Minibinder mutations against a Bellilinea nucleotidyltransferase family protein

The target was a nucleotidyltransferase family protein from Bellilinea, possibly a single domain of it, with this sequence: MLPREFETALQTILEQLTGLPEAWALTGSVGMVLQGMPLQVHDIDVQTSPLGAIQIQQRLEGWMVEPVRQVESSFMRSLLGRAVVEGVEVEIIGGVQKRLEGGGWEEPVNVAEHRRRVEWRGLNVPVLVLEYEAEAYRRMGRLEKAEKIRRWLDSTKPLD

The site spanned a helix, neighboring strands and nearby loops. The starting design against it was a helical minibinder of 63 residues: MDYKERYKKDFPKLTPEQKAEVQKAADGFLEYFRKVPGDEEELIEIARGAALYKVLKRLEAQQ

A model of the two together, with the target as the first chain:
């Protein structure tokens, strides 16, 4: 169950993103909580395509605090923007590319290939599947987080 | 406001240094967009609009 302010912020986001042309999905703690993992939530993370990040920024213009910009770490790069909605931090993450072994970058992630929909308060909410999240965290070097997700998946695995 | 309208209205008002900053940021967005399906001219306009927005928000924060 999400805290009340997160439910309010999420409702606003879902309303503002209705009909967005580019595919998007919730990622991070809120996306995983909506899939049943018992986690503390800290922000709302929205992952999308590079163009989708700009579209979401336009929809959320009144709430934006950091415009969409390029960011890079040793493991990945993306477009990143930040909003505050109902007192909750919202990250807009576009076009995630993971670094290749020999240098260079993977193609930007196709979010539509890695998402599913979860019913929440009568809405169908797109979220990144937990299997994808676990592997993504592993590749970012966040091994403890990746293992936590893997253990959850194993504990909830359907029996034959 | 439509990014195309904002660009037409506000880009001409920038200093030469600020215009160069916008163009550099737009090039960065276009690098990301080069593999996005769509009309190249439309993608360029979107990139320029997003770049201008970024610069205008920076200037607003400095005041």
């Amino acid at each position: 169950m999400l805290p009340r302010e997160f439910e309010t912020a999420l409702q606003t986001i879902l309303e503002q993103l209705t009909g967005l042309p580019e595919a998007w999905a919730l990622t991070g703690s809120v996306g995983m909580v909506l899939q049943g993992m018992p986690l503390q939530v800290h922000d709302i993370d929205v992952q999308t395509s590079p163009l989708g990040a700009i579209q979401i920024q336009q929809r959320l213009e009144g709430w934006m605090v950091e415009p969409v910009r390029q960011v890079e770490s040793s493991f990945m790069r993306s477009l990143l923007g930040r909003a505050v909605v109902e007192g909750v931090e919202v990250e807009i993450i576009g076009g995630v590319q993971k670094r290749l072994e020999g240098g260079g970058w993977e193609e930007p992630v196709n979010v539509a290939e890695h998402r599913r929909r979860v019913e929440w308060r009568g809405l169908n909410v797109p979220v990144l599947v937990l299997e994808y999240e676990a592997e993504a965290y592993r590749r970012m070097g966040r091994l403890e987080k990746a293992e936590k997700i893997r253990r959850w998946l194993d504990s909830t695995k359907p029996l034959d | 406001m439509d990014y195309k309208e904002r660009y037409k209205k506000d880009f001409p008002k920038l200093t030469p240094e600020q215009k160069a900053e916008v163009q550099k940021a737009a090039d960065g967005f276009l690098e990301y967009f080069r593999k996005v399906p769509g009309d190249e001219e439309e993608l360029i306009e979107i990139a320029r609009g997003a770049a201008l927005y970024k610069v205008l928000k920076r200037l607003e924060a400095q005041q």

Target P50, L51, I54, V68 and L79 formed a nonpolar patch with polar and charged residues around it. From the binder's second helix, F29, Y32 and F33 covered much of this patch, while K35 paired with target E107. The third helix lay against target L51, I54, P67 and R69, and from the first, Y3 hydrogen-bonded to target Q57 and R6 paired with target E61.

Every structure and outcome here was computed, and nothing was measured in a lab. Each variant was made from and compared with the working design, meaning the best one so far.

M1E+R6K+V36Y+I46W was computed to be strongly unfavorable. Binder R6 had formed the salt bridge to target E61 and binder I46 had rested on target L51, while the other two positions only grazed the surface. The variant could not be placed reliably, so its contacts were unknown and no single mutation could be blamed.

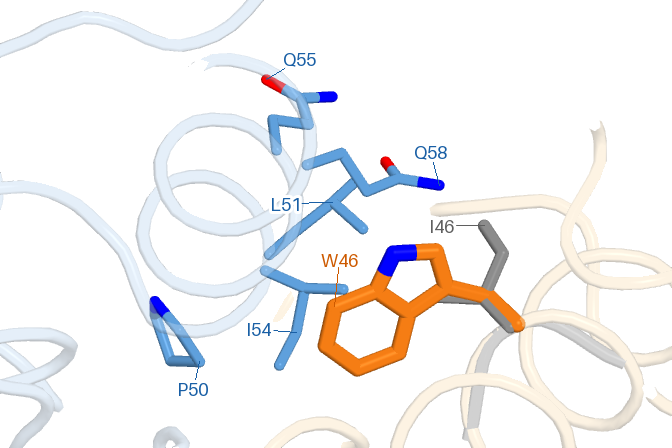
I46W overlaid on the earlier pose, with the old side chain in gray, the new one in orange and target residues, including L51 and I54, in blue. In every panel, a dashed line is a polar contact in that particular model; a bond that most other predictions lack is treated as absent in the text.

With Y3F+Y32F+F33L+Y53L, the modelled interaction got weaker. Both new phenylalanines kept the packing of the tyrosines, but the hydrogen bonds to target Q57 and the target S78 backbone disappeared. Binder L33 reached target L51 and I54 as well as P50, whereas binder L53 kept target Q57 and let go of E61 and P67. The losses may together have outweighed the added packing.

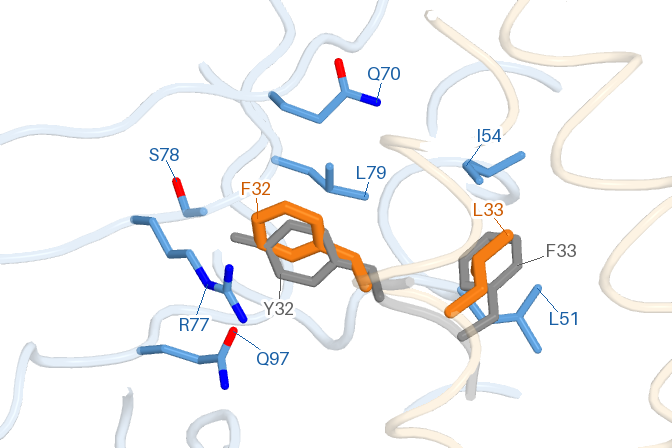
Y32F and F33L beside target L51, I54, Q70, S78 and L79.

R6K+D10L+G28I+Y32H made the modelled interaction much weaker. Binder Y32 had been nestled among target P50, Q70, R77, S78 and L79, and the backbone of binder G28 had hydrogen-bonded to target Q70. No dependable arrangement emerged afterward. A more polar ring or added bulk at the glycine could have disturbed this area, but the effects were not separated.

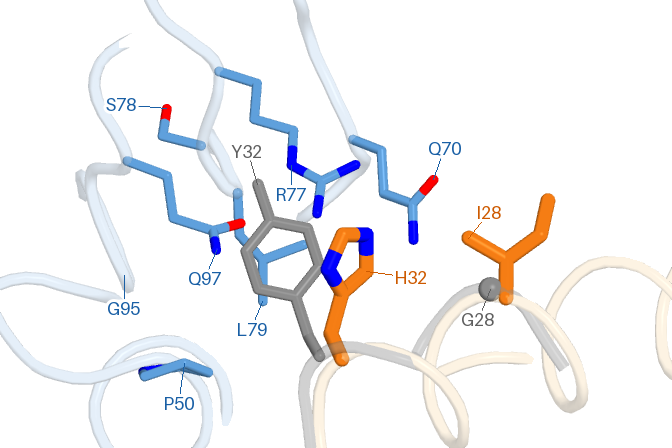
Y32H and G28I superimposed on the earlier pose, near target P50, Q70, R77 and L79.

A50L alone was computed to be highly unfavorable. The methyl group of binder A50 had sat directly against target I54, and with leucine the prediction no longer settled on a binding position. There was probably too little room at this spot for a larger side chain.

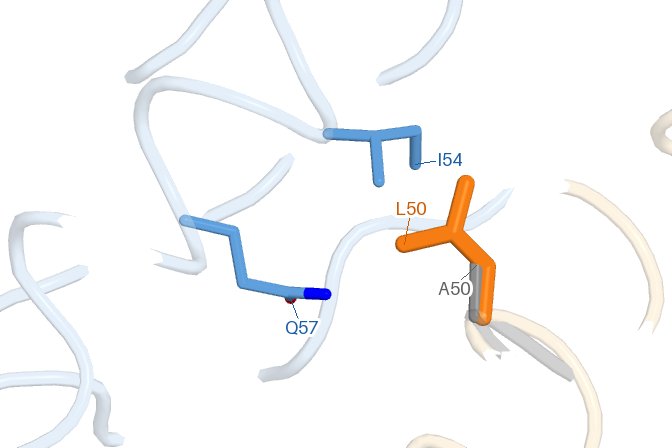
A50L laid onto the earlier pose, with target I54 and Q57.

K54L was computed to be favorable, and it became the working design. Binder L54 lay against target P67 and R69, just as the lysine had. Since the partners were unchanged, the gain probably came from chemistry: leucine offers a compact nonpolar surface to the proline ring and avoids putting a positive charge beside the arginine.

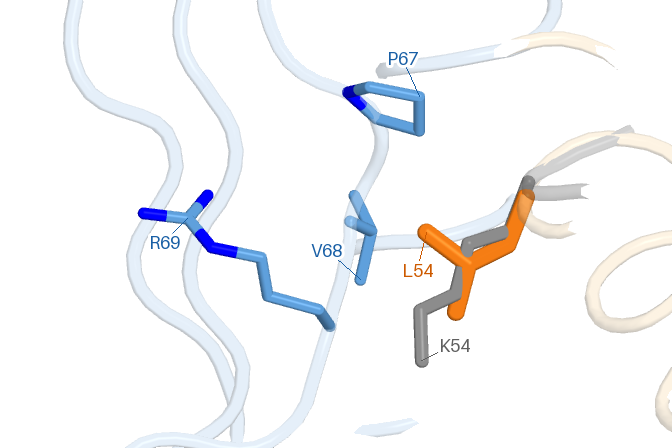
K54L next to target P67, V68 and R69.

The modelled interaction became much weaker with F29Y+Y32L+K35E+L43F. Binder Y29 gained a hydrogen bond to the target V68 backbone but gave up packing against I54 and V68. Binder L32 lost target R77 and S78, binder E35 lost the salt bridge to target E107, and binder F43 only brushed target L51, where leucine had fitted against it. Any of these losses could have contributed.

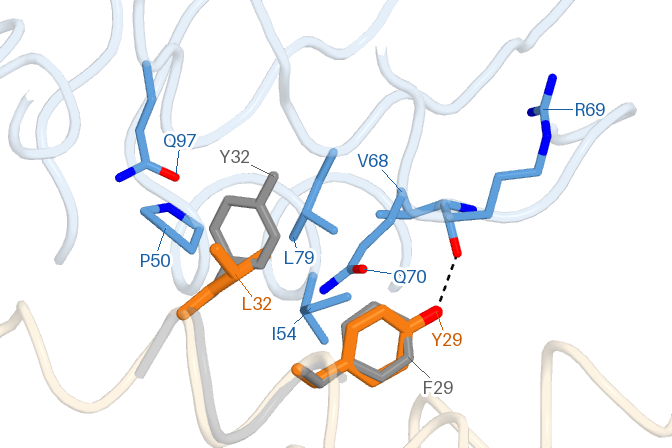
Y32L and F29Y among target P50, I54, V68, Q70 and L79.

K57D left the modelled interaction essentially unchanged and was not kept. Aspartate touched target P67 as lysine had, although binder Y53 lost its contact with target E61. That a charge reversal was tolerated suggested that the sign of the charge mattered little here.

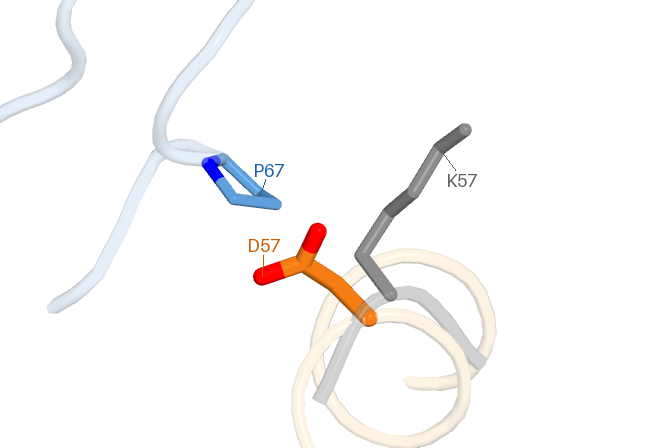
K57D beside target P67.

Y3N+Y32V+F33L+K35R was computed to be very unfavorable. It removed three aromatic rings from the binder: Y3 from target I54 and Q58, Y32 from between target P50 and the strands, and F33 from target P50 and L51. The resulting complex was too uncertain to read, though the loss of so much packing surface was a plausible cause.

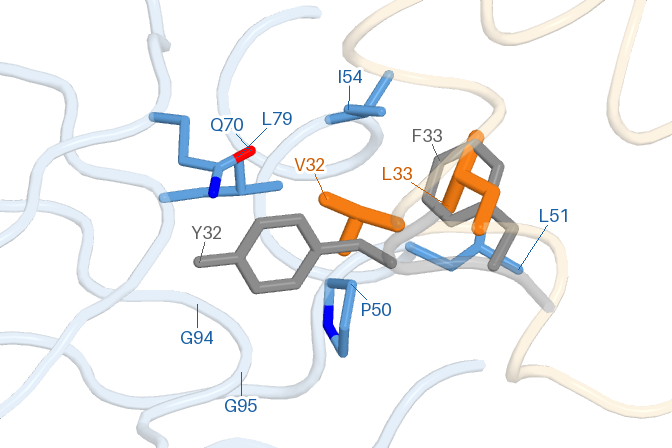
Y32V and F33L with target P50, L51, I54, Q70 and L79.

K57A weakened the modelled interaction. Alanine still met target P67, as lysine had, so the contacts did not explain why it fared worse when aspartate had been tolerated.

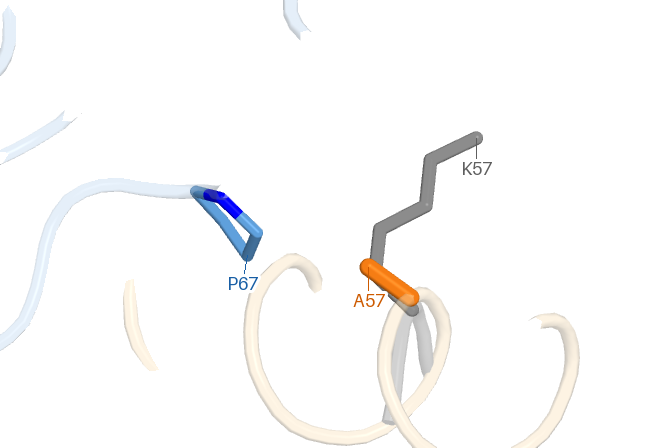
K57A beside target P67.

For K4Y+R6K+G28M+E60L, the computed effect was strongly unfavorable. Binder K4 and E60 had made no lasting contact, while binder R6 and G28 had engaged target E61 and Q70, respectively. The new contacts could not be determined. The same had happened in the earlier variants that carried R6K or enlarged G28, but neither change was made alone.

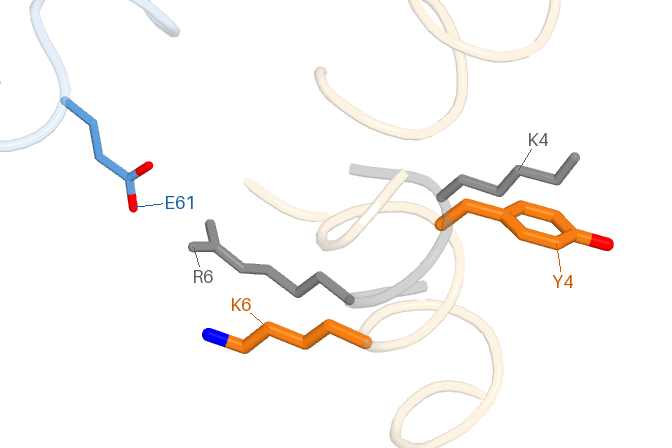
R6K and K4Y overlaid on the earlier pose, with target E61.

R6Y+Y32W+A50V+L54M gave a far weaker modelled interaction. The binder shifted on the target: its W32 lay against target Q58, away from the site tyrosine had filled, and its M54 met target L51 instead of P67 and R69. Binder V50 touched target P50 as well as I54, and binder Y6 did not replace the salt bridge to target E61. Extra bulk at binder positions 32 or 50 may have forced the move.

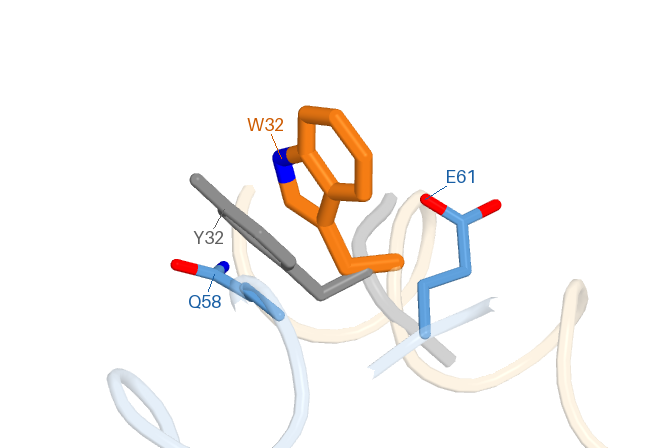
Y32W with the old binder laid onto the new pose, near target Q58 and E61.

Y3L+F29I+L43G+L54R was computed to be sharply unfavorable. All four binder residues had provided packing, including F29 against target I54, V68 and L79, and L43 against target L51. No trustworthy placement was found for the variant. Smaller side chains, a helix loosened by glycine and a positive charge returned near target R69 were all possible reasons.

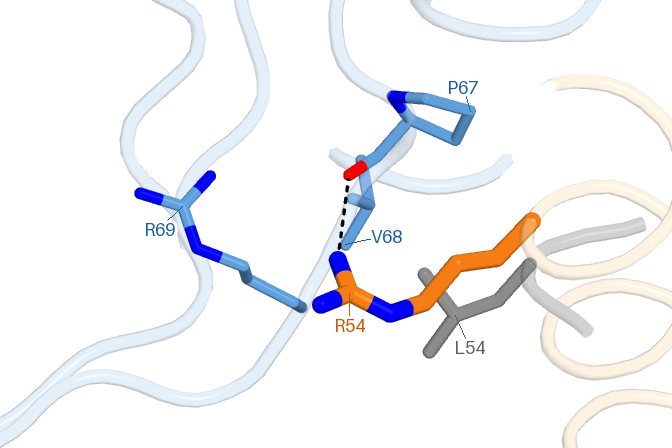
L54R next to target P67, V68 and R69.

With L54W, the modelled interaction got much weaker. Tryptophan kept leucine's partners, target P67 and R69, but binder M1 parted from target E61 and binder I46 from target I54. The large ring may have changed how the binder sat, suggesting that size mattered here as well as nonpolar character.

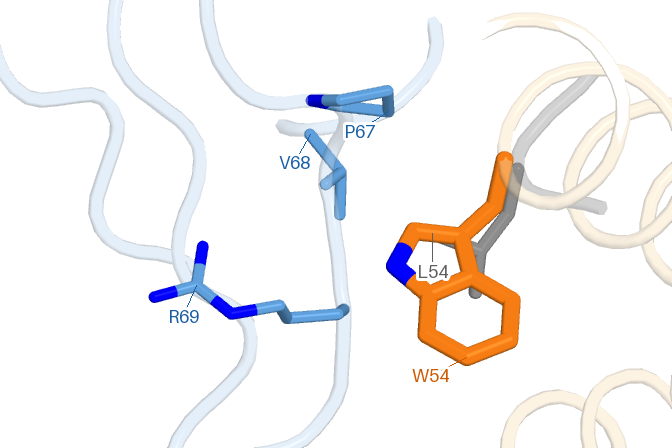
L54W next to target P67, V68 and R69.

Y32E was computed to be unfavorable. Glutamate stayed against target P50 and hydrogen-bonded to target Q70, but lost the ring's broad packing across the strands and its bond to target S78. Binder K35 gained a hydrogen bond to target Q97 while coming close to the like-charged target R77. The new contacts apparently did not make up for the ring.

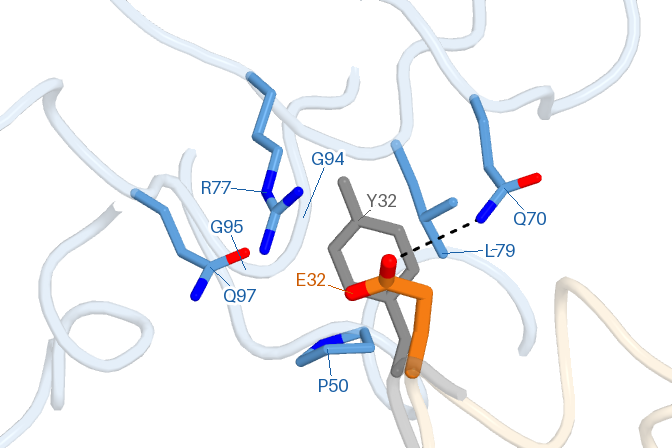
Y32E among target P50, Q70, R77, L79 and Q97.

F29Y+Y32F+V36M+Y53H made the modelled interaction stronger, and all four mutations entered the working design. Binder Y29 hydrogen-bonded to the target V68 backbone while staying against I54 and L79. Binder F32 kept all of tyrosine's packing without the bond to target S78, and binder M36 reached target P50 and L51, where valine had made no steady contact. Binder H53 only skimmed target Q57 and P67, which tyrosine had covered.

Elsewhere, binder E31 formed a salt bridge with target R77 and binder F33 gained target I54, while binder M1 and R6 lost target E61 and binder I46 lost target I54. Better coverage of the nonpolar patch may explain the gain. F29Y and Y32F had each appeared in unfavorable variants, however, and the credit belonged only to the combination.

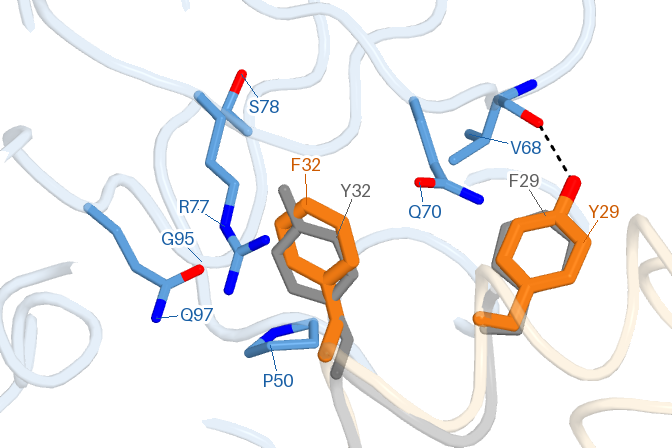
Y32F and F29Y with target P50, V68, Q70, R77 and S78.

K35Y was computed to be favorable and was carried forward. Lysine had formed a salt bridge with target E107, whereas tyrosine lay against target Q97, E107 and P108 and hydrogen-bonded to Q97. An exposed salt bridge often contributes little, so the ring's wider contact was probably worth more, even though binder R34 now sat near the similarly charged target R77.

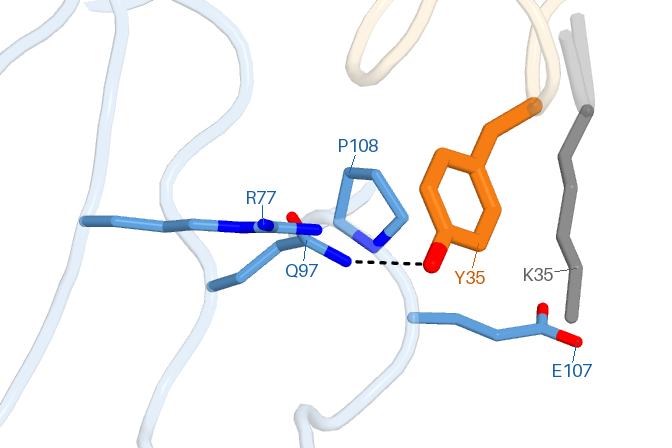
K35Y beside target R77, Q97, E107 and P108.

F32H made the modelled interaction far weaker. Phenylalanine had contacted target P50, Q70, R77, S78 and L79, and with histidine the binder could not be positioned with any certainty. This single change suggested that a smaller, more polar ring could not stand in for the six-membered one, although the contacts did not reveal why glutamate had cost less in an earlier design.

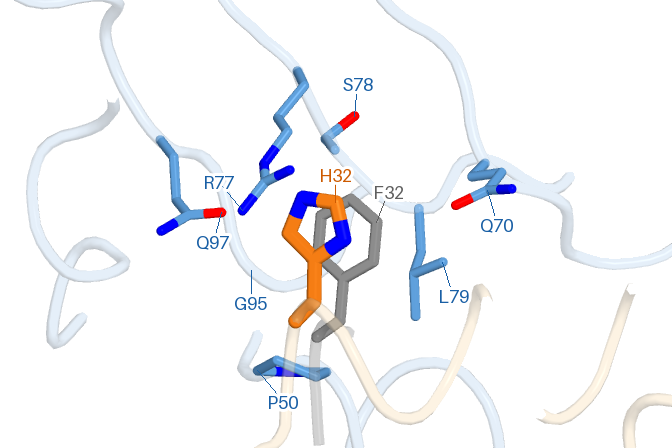
F32H superimposed on the earlier pose, among target P50, Q70, R77, S78 and L79.

The best design overall carried F29Y+Y32F+K35Y+V36M+Y53H+K54L. Its modelled interaction was much stronger than the starting design's, and its interface was predicted with confidence. Its sequence was: MDYKERYKKDFPKLTPEQKAEVQKAADGYLEFFRYMPGDEEELIEIARGAALHLVLKRLEAQQ

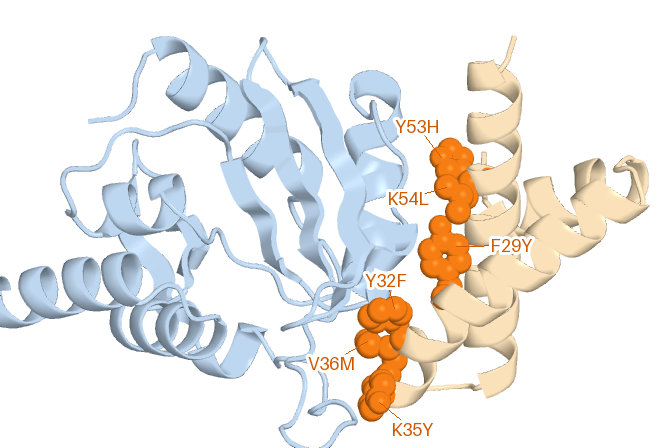
The whole final complex, with the target in pale blue, the binder in pale orange and side chains that differ from the start as orange spheres.

For this target, the predictions favored an aromatic face on the binder's second helix. Position 32 did best with phenylalanine or tyrosine between target P50 and the strands, and tyrosine at 35 was preferred to lysine beside target Q97, E107 and P108. Binder Y29 bonding to the target V68 backbone, with binder F33 and M36 covering target P50, L51 and I54, completed that face, though these were never tested singly. On the third helix, the predictions favored a small residue at 50 against target I54 and a medium-sized nonpolar one at 54 against target P67 and R69. Binder Y3 and I46 kept their contacts with the target helix, and binder E31 paired with target R77.

The binder changes to avoid, on the same predictions, were histidine or glutamate at 32, leucine at 50, tryptophan at 54 and alanine at 57, where lysine and aspartate served about equally. Enlarging binder G28 or replacing several interface aromatics with smaller residues was also disfavored, although that evidence came only from combined mutations.